The starting design was a 92-residue helical minibinder set against a DUF4145 domain-containing protein from Lactobacillus. All structures and binding effects described here were computed, not measured.

Target sequence: MKEFNFDFVKKSHLLEKVNPQISKISNFYQNKQYNEMVFNIRRDVEKLAALLVEQAHLVSDENQGFGLSGKIKTLRQNAVYPATIMRLFDRLRTYGSIAVHSSMNIDEYTAQLALQNYHDLLVFLANYHDGLNAKYADILLKRVQRKKVTA

Starting binder: MRAAELRELLRLLREANITGSPEAFEELYREARGVISRRLLENARRAAERYRRAAGDPRRRRRALREFRKALWALYFSIWRLLRRQEEREEQ

Structure prediction before any mutation:
């Protein structure tokens, strides 16, 4: 089982503003409550997306009431972040939608992917916005760089 | 170049990207010339100029800003890779 280090979150001024529920999410994962885990991840991601739209000065009367999907679209259309990062937002939204809109339970494999994508997203945002040096999982570093060397 | 200097270049680039400011980019351009890829720098410079020239057309301006930000992201990752390598050397 992969172990994800979230200690950098407390050091990030950006992430502090959203107060990500890392302990709660970790507890749901350990207790195999995967639907609850991805639901809470999506809630954190929506708060992040709202903050990021605001910081990029993209809030408008038209989009003020948008949910997560609309906030992601706003960020993507304005190229605020690379496509690789926008895909992390999309995946995390999709996992949360599965947990809410279907009778299907999130299995352990999907829960691990959601947690990995959530960690990768938080690492990127903390490093980008606050100049931290948090470490990625090996796989994401290749995705974020968009390099076509071996992938 | 020292890791601290590369971190400062990333800070300048971050400011230019978040604000969408060609003026913020000009400071980065002066500081990064001769240090990082000339091709990437000139691509970003040309994108910044297209964005400036789009002032009178909202659709053209939004498109130009998007292309400017894309060029800045390419530059960001180039500098970030240099920083990671330099940080490893300085920790030896």
């Amino acid at each position: 089982m992969k172990e994800f280090n979230f200690d950098f979150v407390k050091k990030s001024h950006l992430l502090e503003k959203v107060n990500p529920q890392i302990s709660k999410i970790s507890n749901f994962y350990q207790n195999k409550q995967y639907n609850e885990m991805v639901f809470n991840i999506r809630r954190d991601v929506e708060k992040l997306a709202a903050l990021l739209v605001e910081q990029a000065h993209l809030v408008s009367d038209e989009n003020q009431g948008f949910g997560l999907s609309g906030k992601i679209k706003t960020l993507r259309q304005n190229a605020v972040y690379p496509a690789t990062i926008m895909r992390l937002f999309d995946r995390l939204r999709t996992y949360g939608s599965i947990a809410v809109h279907s009778s299907m339970n999130i299995d352990e494999y999907t829960a691990q992917l959601a947690l990995q994508n959530y960690h990768d997203l938080l690492v990127f945002l903390a490093n980008y916005h606050d100049g931290l040096n948090a470490k990625y999982a090996d796989i994401l570093l290749k995705r974020v760089q968009r390099k076509k060397v071996t992938a | 170049m020292r890791a601290a200097e590369l971190r400062e270049l990333l800070r300048l680039l971050r400011e230019a990207n978040i604000t969408g400011s060609p003026e913020a980019f000009e400071e980065l351009y002066r500081e990064a010339r001769g240090v990082i890829s000339r091709r990437l720098l000139e691509n970003a410079r040309r994108a910044a100029e297209r964005y400036r020239r789009a002032a009178g057309d909202p659709r053209r301006r939004r498109r130009a800003l998007r292309e400017f930000r894309k060029a800045l992201w390419a530059l960001y990752f180039s500098i970030w890779r240099l920083l990671r390598r330099q940080e490893e050397r300085e920790e030896q």

The binder met the target with helices 1 and 4. On helix 4, Trp73 lay against the target's Val80, Tyr81, Pro82, Phe124 and Tyr128, flanked by the binder's Tyr76 and Phe77, while Arg69 hydrogen-bonded to the backbone of target Asn78. From helix 1, Arg14, Asn17 and Ile18 gathered around target Tyr128 and His129.

## Candidate 1: position 14

The first change put valine in place of Arg14, which rested against target Tyr128 and His129 and hydrogen-bonded to the Tyr128 backbone. It was predicted to be neutral, and the starting design remained the current lead. Valine still touched Tyr128, and binder Asn17 gained a hydrogen bond to the backbone of target Val80, perhaps offsetting the losses.

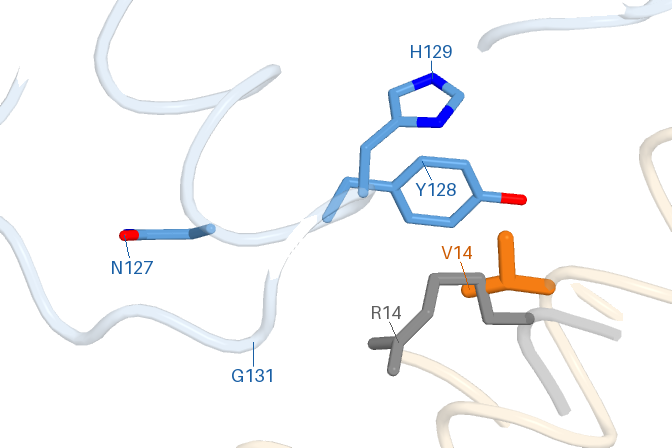
Valine (orange) in place of Arg14 (gray), with target Tyr128 and His129 (blue). Throughout, dashed lines are the polar contacts of just the one model drawn; the discussion ignores those that don't recur across predictions.

## Candidate 2: position 48

Asparagine went in place of Ala48, a helix 3 residue with no lasting target contact. Predicted affinity rose, and this became the current lead. Asparagine made no lasting contact either, so the interface offered no explanation.

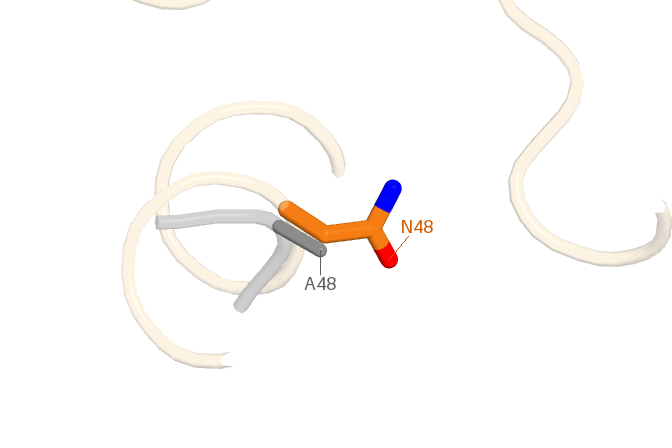
Asparagine in place of Ala48, with no target residue close enough to draw.

## Candidate 3: position 87

This candidate had asparagine in place of Glu87, which grazed target Asn133 from helix 4. The change was predicted to be tolerated, without benefit, and was not kept. The new amide hydrogen-bonded to Asn133 and the binder shifted, a reminder that a new bond need not bring a net gain.

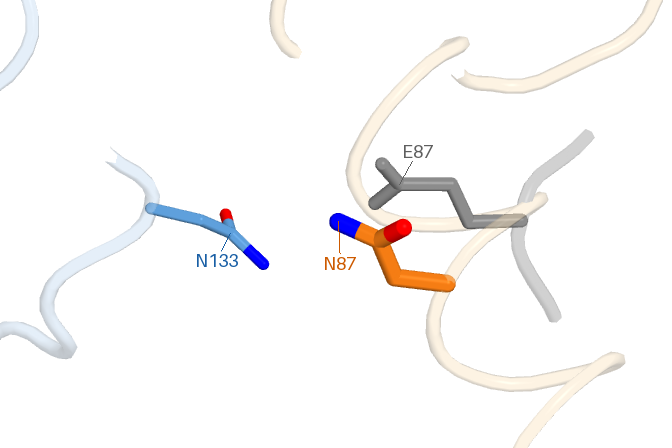
Asparagine in place of Glu87, beside target Asn133.

## Candidate 4: positions 70 and 84

Helix 4 received tryptophan in place of Lys70, which leaned on target Ala79, and glutamate in place of Arg84, which had no regular partner. The pair was predicted to be severely damaging and was dropped. The binder could no longer be placed reliably. A bulky ring may have crowded the target loop around Ala79, but neither change was tested alone.

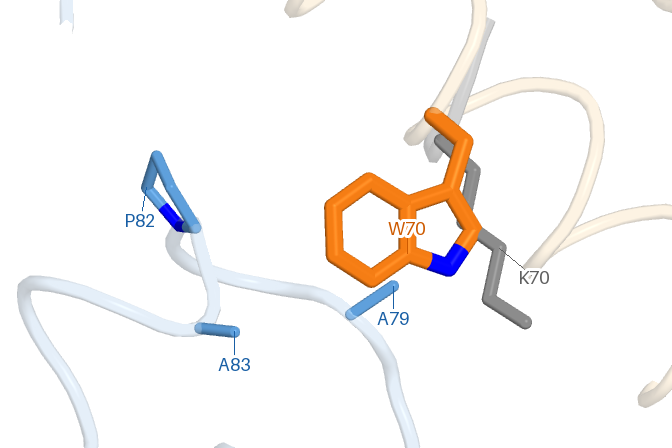
Tryptophan in place of Lys70, near target Ala79, Pro82 and Ala83.

## Candidate 5: positions 73, 76 and 84

Next came methionine in place of Trp73, isoleucine in place of Tyr76 and tryptophan in place of Arg84. In the current lead, Trp73 covered its largely hydrophobic patch and hydrogen-bonded to the backbone of target Ala79. Tyr76 touched target Tyr128, and Arg84 was unengaged.

Predicted affinity fell steeply, and the changes were discarded. No dependable binding arrangement emerged. Losing two aromatic rings was a plausible cause, though the three effects could not be separated.

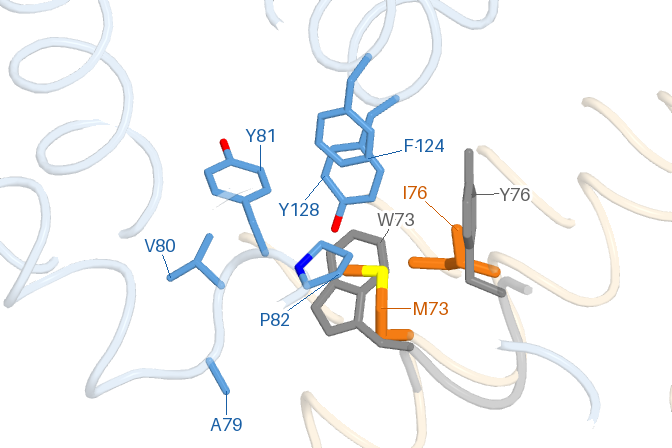
Methionine in place of Trp73 and isoleucine in place of Tyr76, facing target Pro82, Phe124 and Tyr128.

## Candidate 6: position 73

Here the only change was glutamine in place of Trp73, whose ring spanned the target's Pro82 loop and Tyr128 helix. It was predicted to destabilize the complex and was rejected.

Glutamine hydrogen-bonded to the backbone of target Ala79 and Val80 and touched Tyr81 and Pro82, but missed Phe124 and Tyr128. The binder moved, bringing its Ile18 against target Ala56 and His129, and its Thr19 against target His57. These contacts apparently could not replace a broad ring covering nonpolar surface.

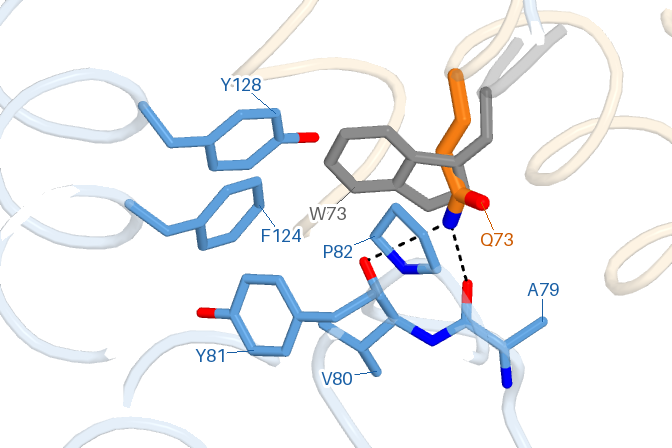
Glutamine in place of Trp73, with target Ala79 through Pro82, Phe124 and Tyr128.

## Candidate 7: positions 7, 74 and 80

This candidate combined glutamine in place of Arg7, on helix 1, with proline in place of Ala74 and arginine in place of Trp80, on helix 4. None of the old residues consistently touched the target. The modelled interface improved, and all three changes entered the current lead.

Arg80 lay along target Asn127 and hydrogen-bonded to Asn133 and the Leu132 backbone, while binder Glu87 also bonded to Asn133. Gln7 brushed target Gly131, and Pro74 had no regular contact. Arginine's reach and hydrogen-bond donors seemed suited to this loop, although this candidate alone could not assign credit.

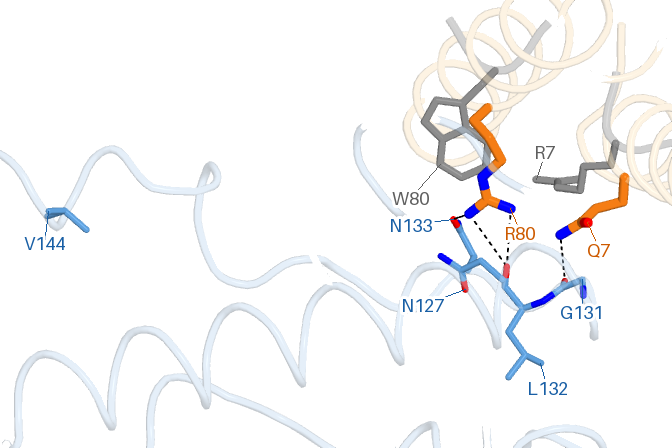
Arginine in place of Trp80 and glutamine in place of Arg7, near target Asn127, Gly131, Leu132 and Asn133.

## Candidate 8: position 80

Histidine was tried in place of Arg80, the partner of target Asn127, Leu132 and Asn133. This was predicted to be strongly deleterious, so arginine stayed. Histidine only grazed Asn127, and binder Arg84 now sat near the similarly charged target Lys135. The shorter side chain probably could not reach the loop's hydrogen-bond acceptors.

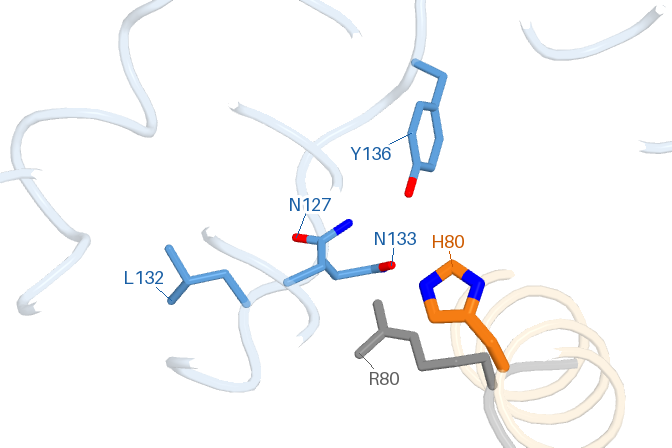
Histidine in place of Arg80, with target Asn127, Leu132, Asn133 and Tyr136.

## Candidate 9: positions 14 and 69

Leucine went in place of both Arg14 and Arg69. The former contacted target Tyr128 and His129, bonding to the His129 backbone, and the latter touched target Ala79 and bonded to the Asn78 backbone. The modelled interface deteriorated sharply, and neither change was kept.

The binder's placement became uncertain. Leucine's side chain cannot form hydrogen bonds, and since valine had been tolerated at position 14, suspicion fell tentatively on the loss of Arg69.

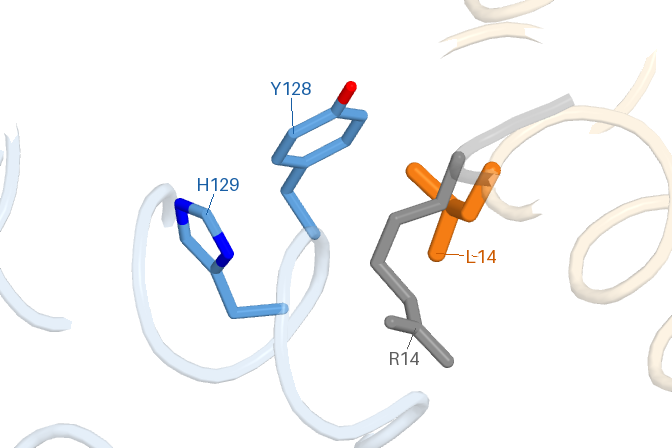
Leucine in place of Arg14, overlaid on the earlier design's pose beside target Tyr128 and His129.

## Candidate 10: position 66

On helix 4, glutamate was put in place of Arg66, which lay against target Asn78 and Ala79. Predicted affinity fell, and the current lead stood. Glutamate retained only the Ala79 contact, so its shorter reach may have mattered, as may the reversed charge.

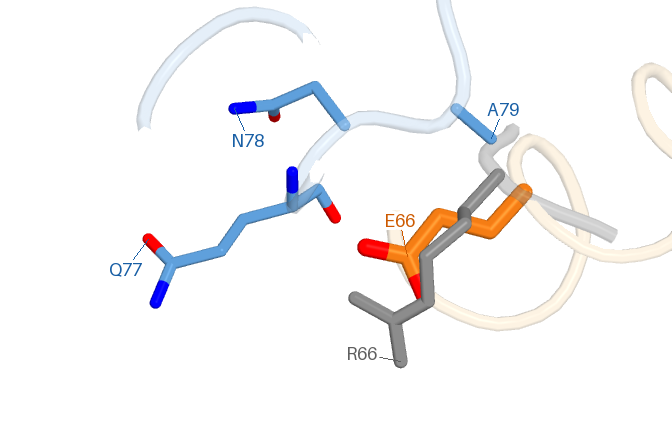
Glutamate in place of Arg66, near target Gln77, Asn78 and Ala79.

## Candidate 11: positions 77 and 80

The changes were alanine in place of Phe77, which covered target Pro82, and tryptophan in place of Arg80, which bonded to the target's Asn133 loop. Together they were predicted to destabilize the complex greatly and were set aside.

Alanine lost touch with Pro82, and tryptophan settled against target Tyr136 without arginine's hydrogen bonds. Both losses may have contributed, but the cost of removing Phe77 was never isolated.

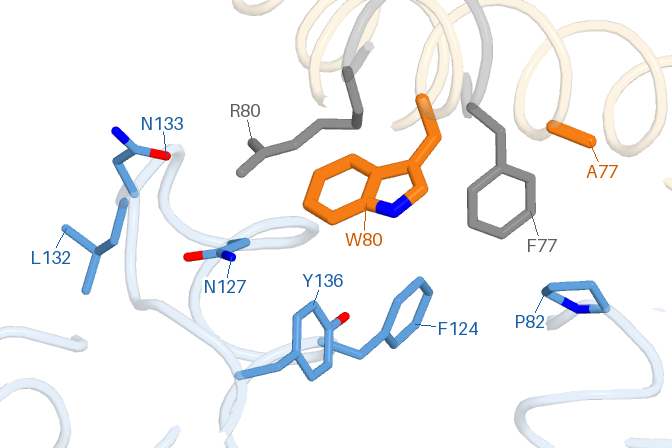
Tryptophan in place of Arg80 and alanine in place of Phe77, with target Pro82, Asn127, Asn133 and Tyr136.

## Candidate 12: positions 14 and 80

Isoleucine in place of Arg14 came with glutamate in place of Arg80. The first arginine had engaged target Tyr128 and His129, the second Asn127, Leu132 and Asn133. This combination was predicted to be highly damaging and went no further.

No trustworthy arrangement remained to inspect. Glutamate cannot donate hydrogen bonds as arginine does, which made position 80 the likelier cause, without excluding position 14.

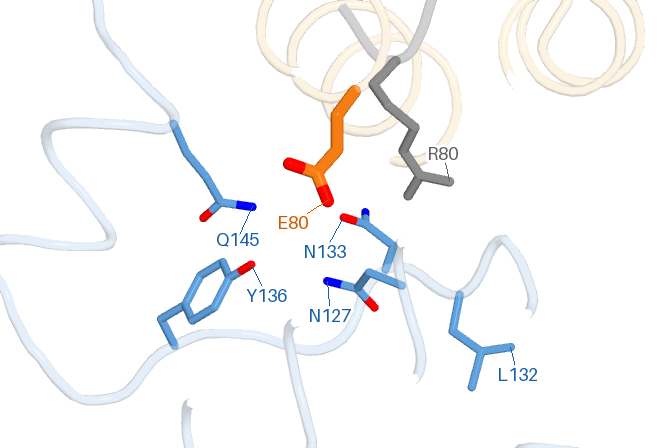
Glutamate in place of Arg80, near target Asn127, Leu132 and Asn133.

## Candidate 13: position 76

Valine stood in place of Tyr76, whose ring now met target Phe124 and Tyr128. The change was predicted to be deleterious, and tyrosine was retained. Valine reached only Tyr128, and binder Arg80 lost its contact with target Asn127 and its bond to Asn133. The ring may therefore have both covered the aromatic patch and helped position the arginine one helical turn away.

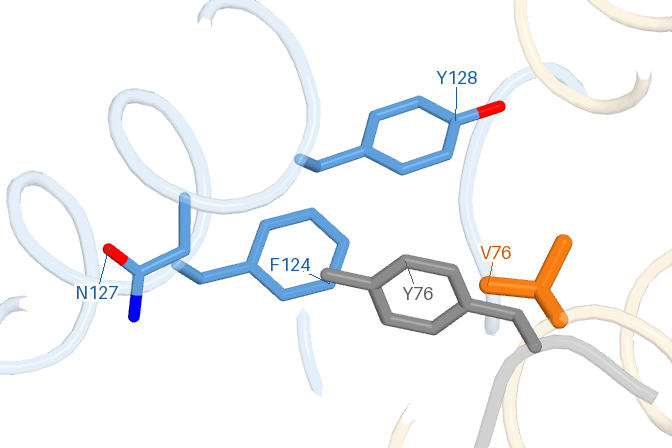
Valine in place of Tyr76, facing target Phe124, Asn127 and Tyr128.

## Candidate 14: positions 3 and 17

Helix 1 took serine in place of both Ala3, which had no regular target contact, and Asn17, which hydrogen-bonded to target Tyr128. The pair was predicted to be advantageous and joined the current lead. Ser3 found no partner and Ser17 only skimmed Tyr128, so the contacts left the gain unexplained.

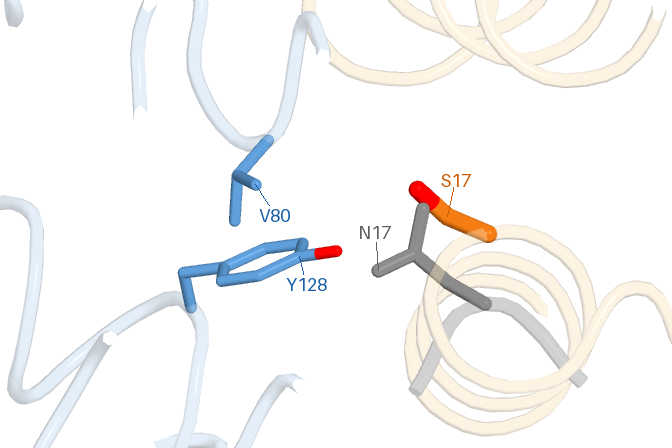
Serine in place of Asn17, near target Val80 and Tyr128.

## Candidate 15: position 87

Leucine went in place of Glu87, which by now touched and hydrogen-bonded to target Asn133 and formed a salt bridge with target Lys135. This was predicted to stabilize the complex, and the candidate became the current lead.

Leucine simply rested against Asn133. Exposed polar pairs often gain little over their interactions with water, so nonpolar packing may have been worth more. That would also fit asparagine's neutral result in an earlier design.

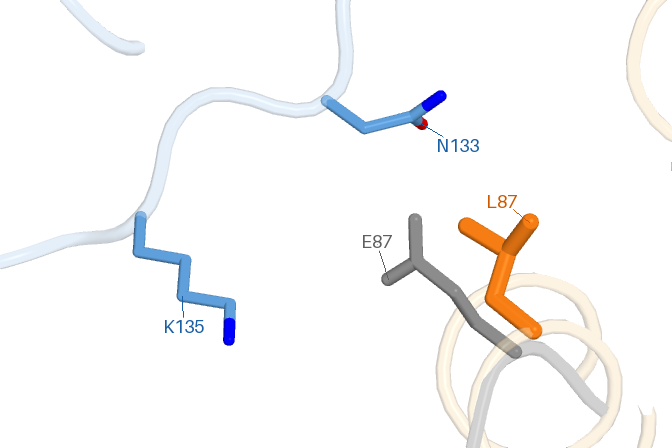
Leucine in place of Glu87, beside target Asn133 and Lys135.

## Candidate 16: positions 14, 19 and 32

This candidate carried valine in place of Arg14, lysine in place of Thr19 and, on helix 2, glycine in place of Ala32. Only Arg14 had regular target contacts, with Tyr128 and His129. Predicted affinity held about level, and the current lead was unchanged.

Valine touched Tyr128, and lysine brushed target His57. Binder Ser17 bonded to Tyr128 and binder Ile18 met Tyr128 and His129, while binder Tyr76 lost target Phe124. The gains and losses may have cancelled out.

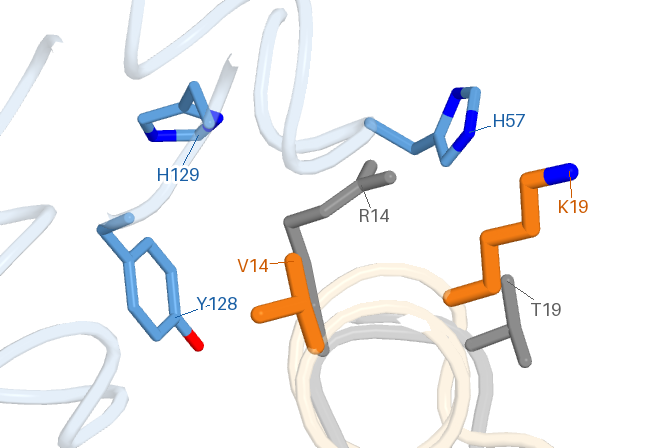
Valine in place of Arg14 and lysine in place of Thr19, with target His57, Tyr128 and His129.

## Candidate 17: position 53

Alanine was put in place of Arg53, a helix 3 residue without a lasting target contact. The change was predicted to be neutral and was not adopted. Alanine was equally unengaged, consistent with a position outside the interface.

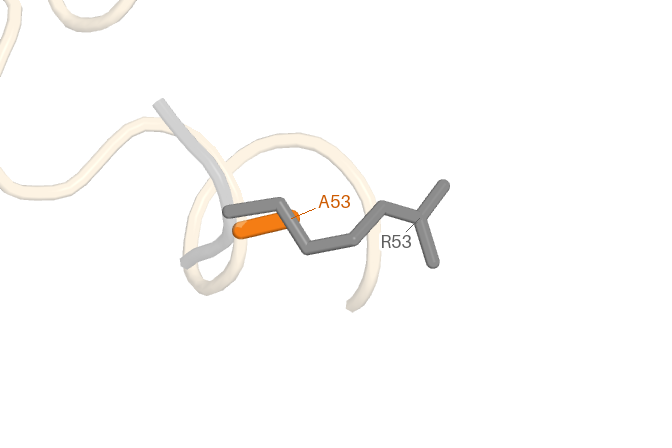
Alanine in place of Arg53, with no target residue close enough to draw.

## The resulting design and the target's preferences

The best design was candidate 15, which carried Ser3, Gln7, Ser17, Asn48, Pro74, Arg80 and Leu87. Its interface was modelled with confidence and was predicted to be greatly improved over the start.

Final binder: MRSAELQELLRLLREASITGSPEAFEELYREARGVISRRLLENARRANERYRRAAGDPRRRRRALREFRKALWPLYFSIRRLLRRQLEREEQ

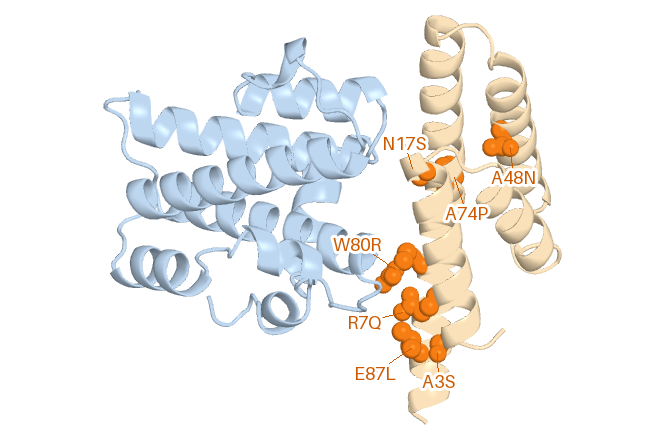
The final complex, with the target pale blue, the binder pale orange and side chains that differ from the start as orange spheres.

The predictions favored an interface carried by helix 4, with an aromatic centre. That meant tryptophan at binder position 73, spanning from the target's Pro82 loop to Phe124 and Tyr128, and tyrosine at 76 beside it. Phenylalanine at 77, over target Pro82, had less direct support.

On either side, they favored long, positively charged side chains: arginine at 80 for target Asn127 and Asn133, and arginine at 66 near target Asn78 and Ala79. Binder Arg69 and Lys70 also looked worth keeping, though they were changed only in combinations. Leucine was preferred at 87, while helix 1 was more forgiving and accepted valine at 14.

The changes to avoid, by these predictions, were shrinking the central aromatics, putting glutamate at 66 and replacing Arg80. Extra hydrogen bonds alone were a poor guide to whether the modelled interface would improve.